# Mutating a nanobody against a BrnT family toxin

Target, a BrnT family toxin from Pseudomonadota: MQFEWDPSKALINMEKHGIDFEDAIYVFAAPTLEFPDTRKDYGETRIIALGILDGRVLVVVYTDRADVRRIISARKANDHEQRTYHAALARRSPPDC

Starting nanobody, numbered sequentially along the chain: EVQLVESGGGLVQPGGSLTLSCAASGFTFSNYVMAWYRQAPGKKRELVAGIFINGDTAYMDSVKGRFTISRDNAKNSVYLQMNSLRAEDTAVYYCAAIRPGLRRRETYWGQGTLVTVSS

Backbone model:
């Protein structure tokens, strides 16, 4: 999987949310909880991914173009999103974990 | 101790050019995103341009095509070439070093250098 992004959006995202896209892509090395982003017609399919990195749950929005994943935004998850992520992973684990 | 020292500011006529420099010390320069910010009188400090560790550059829309950011890791320096200057570019320009990472975000700031574009 290769990753790409617009450098201007990456800089704005870092300024606004404190998250570097170079770090954010590592959430995809662990299980993610993903939803289609249907809030707007973006002219492309966008996915909202909840994932964990260094003990922090992040919200990463991306779109796939052939074999390349384009990162659109990354931020820290709020409390509700964190609970959603952890609850979903607990349901996928064996019952006697 | 971390230091960022800007230079190259001054008075210039509209349409003119200036090159800003920022010399860095006290940290591993090649591991930081470097950026230029500016603050005009009565306004909040705003992002102007940035250059990532991998060399990718980014600009705010009002300066795109007129400003060019570059870095020289061997000299621990970042530069801002400013062309086609306008009165609205008048501001104190600050160099910033931003440590990438989720655990600890660190931003170091220079003292600023004044750019005045007299109209």
């Amino acid at each position: 999987m290769q990753f790409e992004w617009d450098p201007s959006k990456a800089l704005i995202n870092m300024e606004k949310h404190g998250i570097d896209f170079e770090d954010a892509i590592y959430v995809f090395a662990a299980p993610t909880l993903e939803f289609p982003d249907t809030r707007k017609d973006y002219g492309e399919t966008r996915i909202i991914a909840l994932g964990i990195l260094d003990g922090r749950v992040l919200v990463v929005v991306y779109t796939d173009r052939a074999d390349v994943r384009r990162i659109i935004s990354a931020r820290k998850a709020n409390d509700h999103e964190q609970r959603t992520y952890h609850a979903a992973l607990a349901r996928r684990s064996p019952p006697d974990c | 101790e971390v230091q960022l020292v800007e230079s190259g500011g001054g008075l210039v006529q509209p349409g003119g050019s200036l090159t800003l420099s920022c010399a860095a010390s006290g940290f591993t320069f090649s591991n930081y995103v470097m950026a230029w910010y500016r603050q005009a009188p009565g306004k909040k400090r705003e992002l102007v341009a940035g250059i990532f560790i991998n060399g990718d550059t980014a600009y705010m829309d009002s300066v795109k095509g007129r400003f060019t950011i570059s870095r020289d890791n061997a000299k621990n320096s970042v530069y801002l070439q400013m062309n086609s200057l306008r009165a609205e570019d008048t501001a104190v320009y600050y160099c910033a070093a931003i440590r990438p990472g989720l655990r600890r975000r660190e931003t170091y700031w220079g003292q600023g250098t004044l750019v005045t574009v007299s109209s």

Every structure and outcome here is a computer prediction, and none has been measured in an experiment.

## Trial 1: Gly50Leu/Ala58Phe/Leu102Phe

The predicted effect of Gly50Leu/Ala58Phe/Leu102Phe on binding is detrimental. In the binder's CDR2 loop, Gly50 grazes target Leu11, and Ala58 rests against target Pro7, Ser8 and Leu11, all on one helix. In CDR3, Leu102 meets a hydrophobic patch formed by target Ile19, Leu53 and Leu58.

All three replacements add bulk, and the variant cannot be placed reliably on the target. Crowding is plausible, but no single mutation can be blamed. The starting design remains the template, the best design so far and the basis for the next trial.

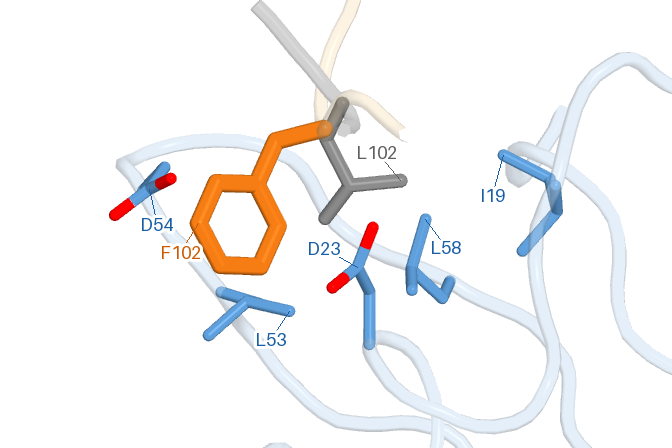
Leu102Phe overlaid on the earlier pose near target Ile19, Leu53 and Leu58, with the old side chain gray, the new one orange and target residues blue. Only one of the repeated predictions is pictured each time, with dashes for its possible hydrogen bonds; only those that persist from model to model count as bonds in the text.

## Trial 2: Asp56Arg

With Asp56Arg, the binder's predicted hold on the target tightens greatly. The CDR2 aspartate lies against target Pro7, whereas the arginine forms salt bridges with target Asp20 and Glu22. Offering a positive charge to this acidic pair in place of a negative one probably explains the gain.

Other contacts shift too. Binder Phe52 picks up target Asp20, and framework Met60 meets target Ser8 and Leu11, while binder Ala58, Pro100 and Arg105 give up contacts with target Ser8, Asp20 and Met14, respectively. Asp56Arg is carried forward in the new template.

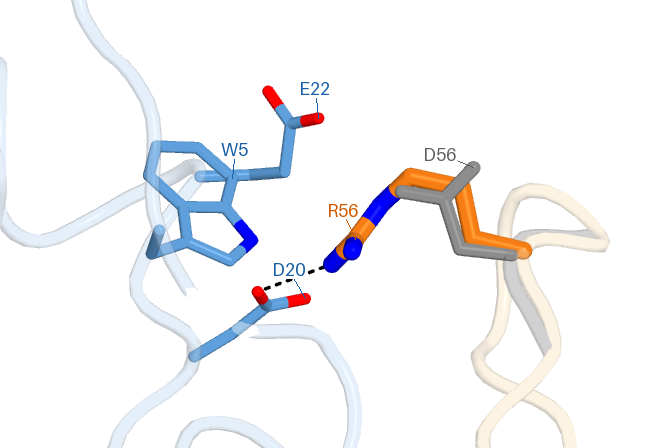
Asp56Arg near target Trp5, Asp20 and Glu22, with the old binder overlaid on the new pose.

## Trial 3: Pro100Phe

Pro100Phe registers as a large regression from the template in predicted binding. Pro100, in CDR3, sits against target Met14, and with phenylalanine there the binder finds no dependable position. Proline restricts the backbone, so it may hold the loop in a shape that suits the target. The mutation is dropped.

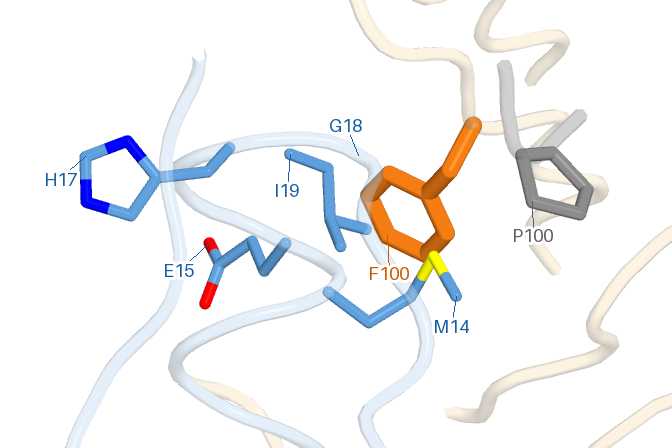
Pro100Phe overlaid on the earlier pose, with target Met14, Gly18 and Ile19.

## Trial 4: Arg103Gln

The binder bearing Arg103Gln performs about like the template in the predictions. The CDR3 arginine only brushes target Lys76, and the glutamine only brushes target Arg56. Removing a positive charge near these basic residues might seem helpful, but the position appears too peripheral for it to matter. The template keeps Arg103.

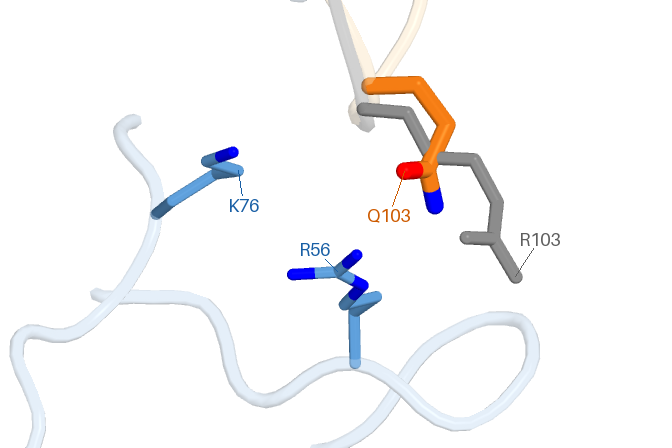
Arg103Gln beside target Arg56 and Lys76.

## Trial 5: Asn31Lys/Arg56Asp/Arg103Phe

The calculations indicate that Asn31Lys/Arg56Asp/Arg103Phe strongly disfavors complex formation. Binder Asn31, in CDR1, has no steady target contact, and Arg103 is marginal, but Arg56 supplies the salt bridges to target Asp20 and Glu22. Reversing that charge is the likeliest cause, although the variant gives no trustworthy structure and the other mutations may contribute. The template stands.

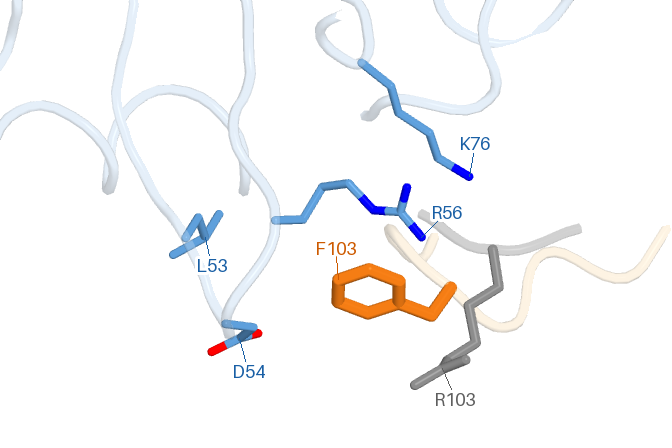
Arg103Phe with target Leu53, Asp54, Arg56 and Lys76.

## Trial 6: Phe52Trp/Pro100Ala/Arg105Trp

The modelled effect of Phe52Trp/Pro100Ala/Arg105Trp on binding is severely detrimental. In the template, Phe52 of CDR2 nestles among target Ala10, Leu11, Met14 and Asp20. In CDR3, Pro100 touches target Met14, and Arg105 hydrogen bonds to the backbone of target Lys16.

The variant's placement is uncertain. A larger ring at position 52 could crowd the helix, and losing proline could slacken CDR3, but these effects cannot be separated. Nothing is kept.

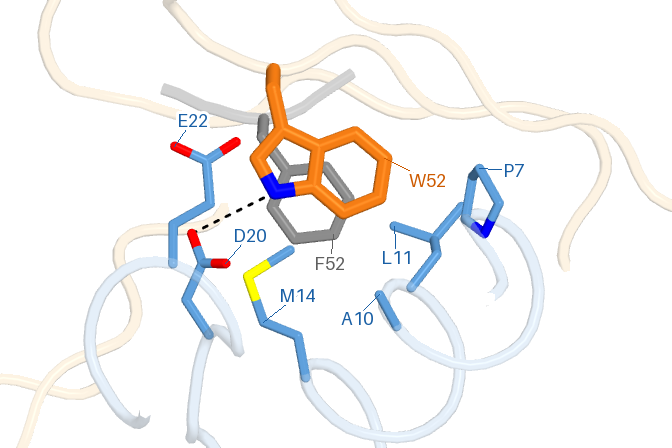
Phe52Trp among target Ala10, Leu11, Met14 and Asp20.

## Trial 7: Pro100Met

With Pro100Met, the binder's computed grip loosens sharply. Where proline touches target Met14, methionine reaches target Gly18, Ile19 and Lys76. Binder Leu47 and Arg105 also gain contacts with target Ile12 and Glu15, respectively.

However, binder Gly101 loses its backbone-to-backbone hydrogen bond with target Gly18, and binder Leu102 leaves target Ile19. This suggests that proline positions its neighbors, a service that the new contacts do not replace. Pro100 stays.

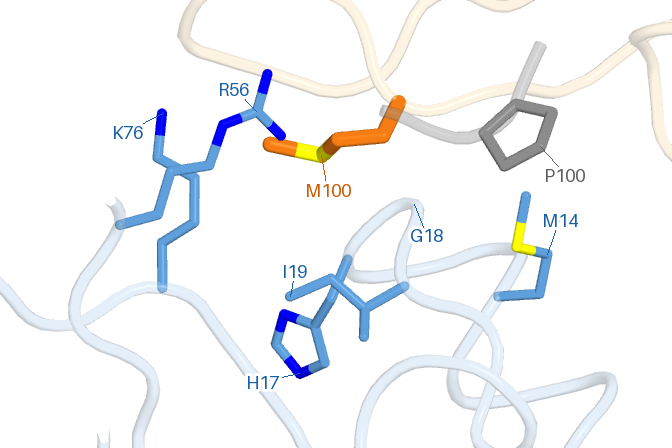
Pro100Met with target Met14, Gly18, Ile19 and Lys76.

## Trial 8: Arg56Asn

Arg56Asn marks a large step back from the template in predicted binding. The salt bridges to target Asp20 and Glu22 disappear, and the shorter, neutral asparagine scarcely reaches Glu22. Binder Met60 also loses target Leu11. Polarity alone seems insufficient here, pointing to a need for positive charge, reach or both. The template retains arginine.

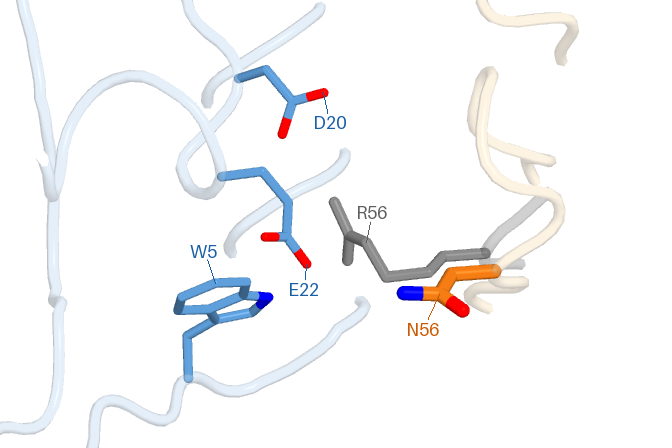
Arg56Asn near target Trp5, Asp20 and Glu22.

## Trial 9: Phe52Ile/Asn54Ser/Pro100Glu

The binder bearing Phe52Ile/Asn54Ser/Pro100Glu is predicted to underperform the template by a wide margin. Binder Phe52 and Pro100 both touch target Met14, while Asn54, in CDR2, just skims target Glu22. No convincing complex emerges for the variant. It loses an aromatic ring and the proline together, and either loss could matter. The template is unchanged.

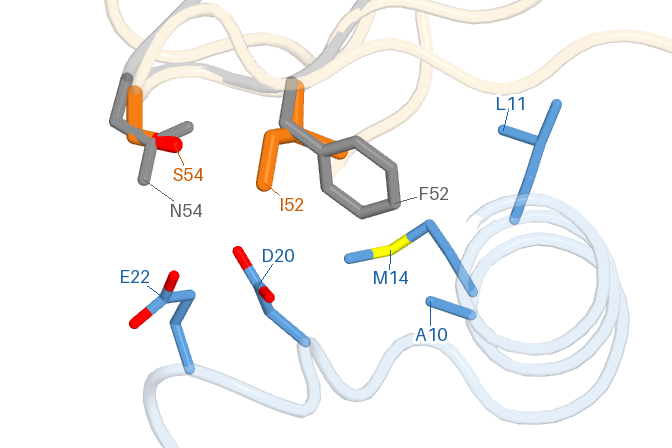
Phe52Ile and Asn54Ser overlaid on the earlier pose, with target Leu11, Met14, Asp20 and Glu22.

## Trial 10: Gly50Ile/Asn54Ile/Ala58Ser

By calculation, Gly50Ile/Asn54Ile/Ala58Ser heavily disfavors the complex. Binder Gly50 and Ala58 lie by target Leu11, and binder Asn54 lies near target Glu22. The mutations put bulk and a hydroxyl beside the leucine and a hydrophobic group beside the acid. Any of these could be a mismatch, and there is no reliable structure to help distinguish them. All three are discarded.

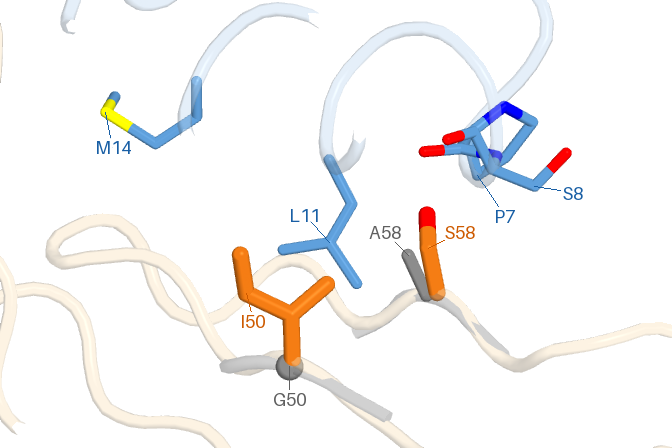
Ala58Ser and Gly50Ile overlaid on the earlier pose, with target Pro7, Ser8, Leu11 and Met14.

## Trial 11: Arg105Tyr

Arg105Tyr has a detrimental effect on predicted binding. Arginine hydrogen bonds to the backbone of target Lys16, whereas tyrosine bonds to the backbone of target Met14 and Glu15 and leans on Gly18. Hydrogen bonds also appear from binder Tyr59 to target Ser8 and from binder Arg103 to target Asp54, while binder Met60 loses target Leu11. These contacts do not readily explain the decline. Arg105 remains.

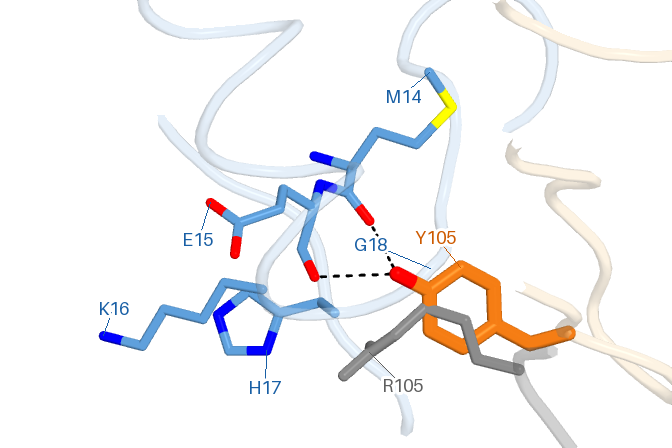
Arg105Tyr beside target Met14, Glu15, Lys16 and Gly18.

## Trial 12: Ala58Leu

With Ala58Leu, the binder's modelled hold becomes much looser. Alanine fits against target Pro7 and Leu11, and the leucine variant cannot be docked with any certainty. A larger hydrophobic group might look well matched to these partners, but there appears to be little room between the binder and this helix. The template keeps alanine.

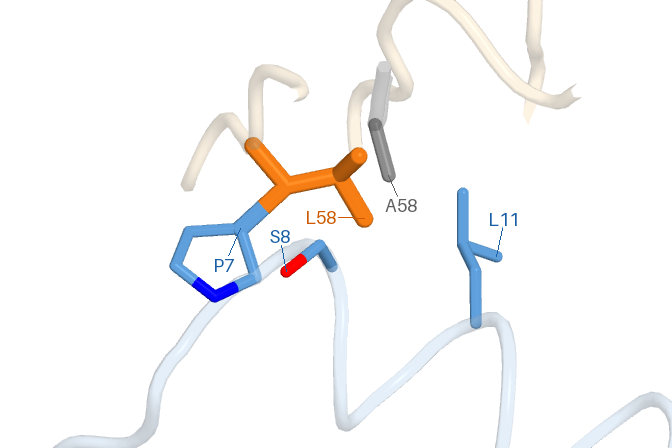
Ala58Leu with target Pro7, Ser8 and Leu11.

## Trial 13: Ile53Leu/Arg56Asp/Ile98Phe

Ile53Leu/Arg56Asp/Ile98Phe comes out as a major regression in computed binding. Binder Ile53, in CDR2, has no lasting target contact, Arg56 pairs with target Asp20 and Glu22, and Ile98, in CDR3, touches target Met14. The variant's position is unresolved. Charge reversal at position 56 is again a suspect, though added bulk at 98 cannot be excluded. The template holds.

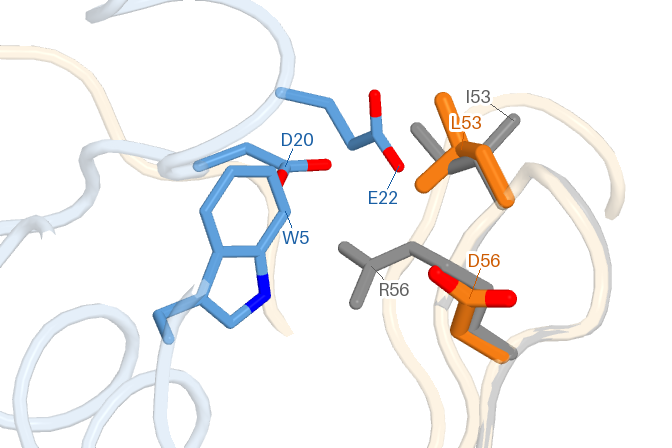
Arg56Asp and Ile53Leu overlaid on the earlier pose, with target Trp5, Asp20 and Glu22.

## Trial 14: Asn54Glu/Ala58Leu/Ile98Tyr

The binder bearing Asn54Glu/Ala58Leu/Ile98Tyr falls far short of the template in the predictions. The mutations place an acid near target Glu22, a larger group by target Pro7 and Leu11, and a ring where isoleucine meets target Met14. No credible arrangement results. Ala58Leu is very damaging alone, so it could suffice, and little can be learned about the other two. None is adopted.

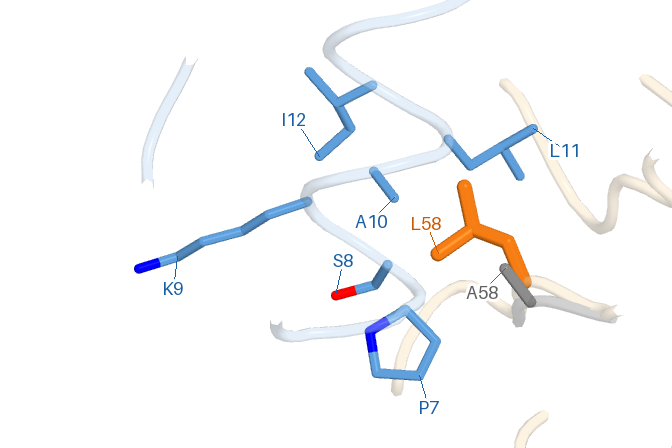
Ala58Leu overlaid on the earlier pose, along target residues Pro7 through Ile12.

## Trial 15: Gly50Met/Arg56His/Leu102Tyr

The calculations have Gly50Met/Arg56His/Leu102Tyr strongly disfavoring association. In the template, Gly50 is close to target Leu11 and Arg56 bridges the target's acidic pair. Binder Leu102 touches target Ile19 and Arg56, and its backbone hydrogen bonds to target Lys76.

The variant has no well-defined placement. Histidine is shorter than arginine and mostly uncharged at neutral pH, so weakened salt bridges are plausible, as is crowding at either other site. The template stays the same.

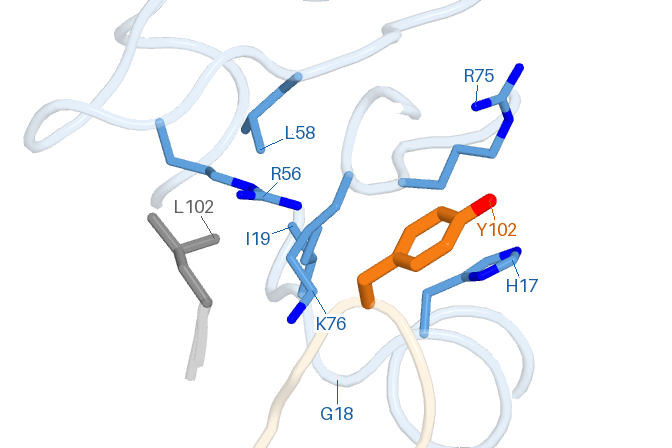
Leu102Tyr overlaid on the earlier pose, with target Ile19, Arg56, Leu58 and Lys76.

## Trial 16: Arg56Lys/Ile98Asp/Leu102Phe

The predicted effect of Arg56Lys/Ile98Asp/Leu102Phe on binding is favorable. Binder Lys56 keeps the salt bridge to target Glu22, though not to Asp20, and Asp98 touches target Met14 as isoleucine does. Binder Phe102 preserves the leucine's contacts and extends to target Leu53, Asp54 and Leu58.

Elsewhere, binder Asn54 gains a hydrogen bond to target Glu22, and the binder's Tyr59 backbone and framework Lys64 both bond to target Ser8. Binder Arg105 loses its bond to target Lys16.

Fuller coverage of the hydrophobic patch is an appealing explanation, but Leu102Phe is not isolated here and also belongs to the losing combination in trial 1. The gain belongs to the three mutations together, and all enter the new template.

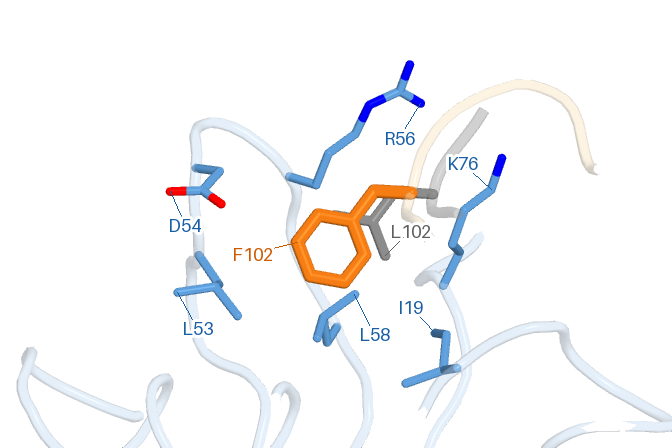
Leu102Phe among target Ile19, Leu53, Asp54, Arg56, Leu58 and Lys76.

## Trial 17: Ala58Leu/Tyr59His/Arg99Trp

With Ala58Leu/Tyr59His/Arg99Trp, the expected hold on the target weakens greatly. Binder Ala58 still fits against target Pro7 and Leu11, its CDR2 neighbor Tyr59 bonds through its backbone to target Ser8, and Arg99, in CDR3, grazes target Met14. The variant yields no reliable complex, consistent with leucine crowding position 58, although the other mutations may add to the harm. None is carried forward.

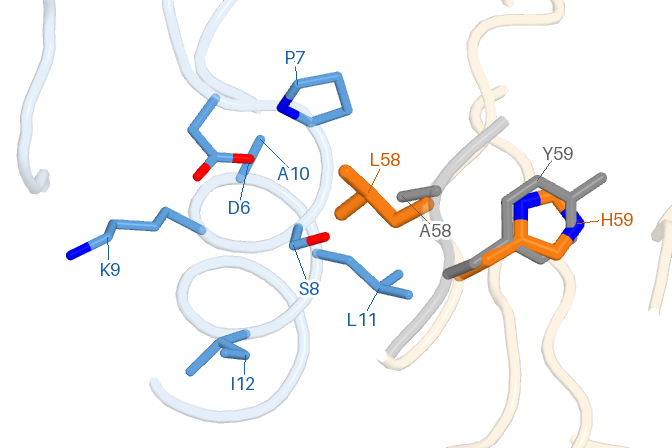
Ala58Leu and Tyr59His overlaid on the earlier pose, along target residues Asp6 through Ile12.

## Trial 18: Phe52Val

Phe52Val is a steep regression from the template in modelled binding. The phenylalanine spans target Ala10, Leu11, Met14 and Asp20, and without it the binder has no clear seat. Valine is also hydrophobic, but its short, branched side chain probably cannot cover the surface that the flat ring does. Phe52 stays.

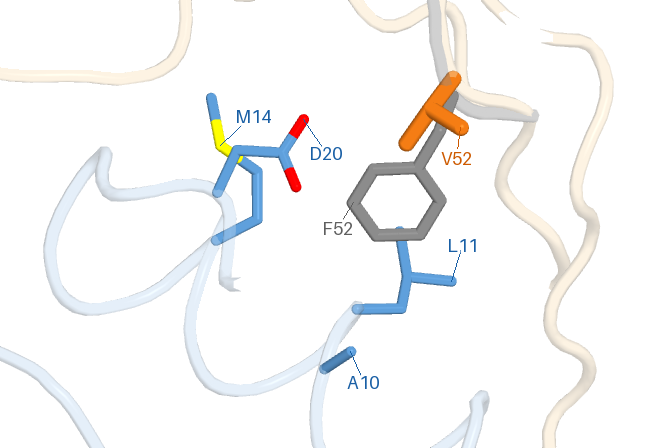
Phe52Val overlaid on the earlier pose, with target Ala10, Leu11, Met14 and Asp20.

## Trial 19: Ile53Thr/Lys56Asp/Phe102Ile

The binder bearing Ile53Thr/Lys56Asp/Phe102Ile is predicted to greatly underperform the template. Binder position 53 makes no steady contact before or after. Ile102 touches the same patch as phenylalanine but lacks the backbone hydrogen bond to target Lys76, and Asp56 loses the salt bridge to target Glu22.

Binder Phe52 also leaves target Met14, and Met60 leaves target Ser8 and Leu11, although Ala58 regains target Ser8. The charge reversal fits the earlier results at position 56, but may not act alone. The template is retained.

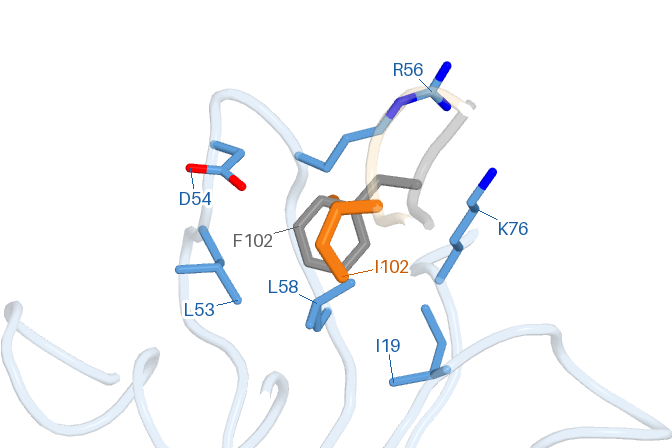
Phe102Ile among target Ile19, Leu53, Leu58 and Lys76.

## The final design

The best design is the template from trial 16, which carries Asp56Lys/Ile98Asp/Leu102Phe relative to the start. Its predicted binding is far better than the starting nanobody's, and its interface is modelled with confidence.

Final sequence: EVQLVESGGGLVQPGGSLTLSCAASGFTFSNYVMAWYRQAPGKKRELVAGIFINGKTAYMDSVKGRFTISRDNAKNSVYLQMNSLRAEDTAVYYCAADRPGFRRRETYWGQGTLVTVSS

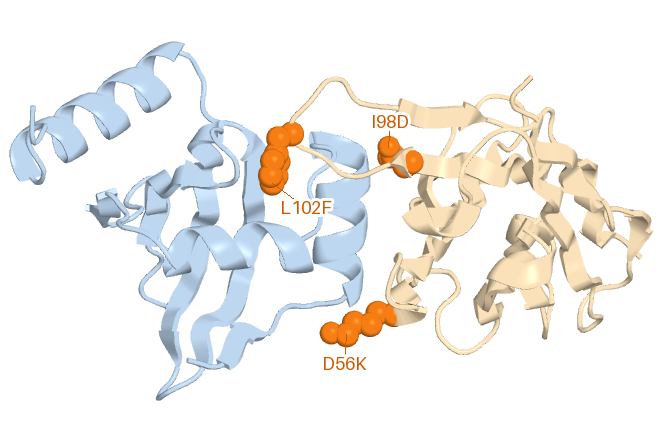
The whole final complex, with the target pale blue, the binder pale orange and the side chains that differ from the start as orange spheres.

## What this target wants from a binder

The predictions most clearly favor a long, positively charged side chain at binder position 56, facing target Asp20 and Glu22. Arginine brings a large gain alone, and lysine serves in the best design.

Along the target helix, they favor a close fit: phenylalanine at binder position 52 against target Leu11 and Met14, and a small alanine at 58 against target Pro7 and Leu11. Binder Gly50 may also need to stay small, though it changes only alongside other residues. Binder Val33, Tyr37, Leu47 and Met60 line this helix too, but are untested.

In CDR3, the predictions favor Pro100, which appears to set up the backbone bond from Gly101 to target Gly18. The best design has a hydrophobic residue at 102 facing target Ile19, Leu53 and Leu58, though the advantage of Phe102, like that of Asp98, is seen only in combination.

The binder changes to avoid, on these predictions, are an acidic or short neutral residue at 56, extra bulk at 58, a small side chain at 52 and replacement of Pro100. Tyrosine at 105 carries a smaller predicted cost despite its new hydrogen bonds, so added contacts alone are a poor guide to what this target favors.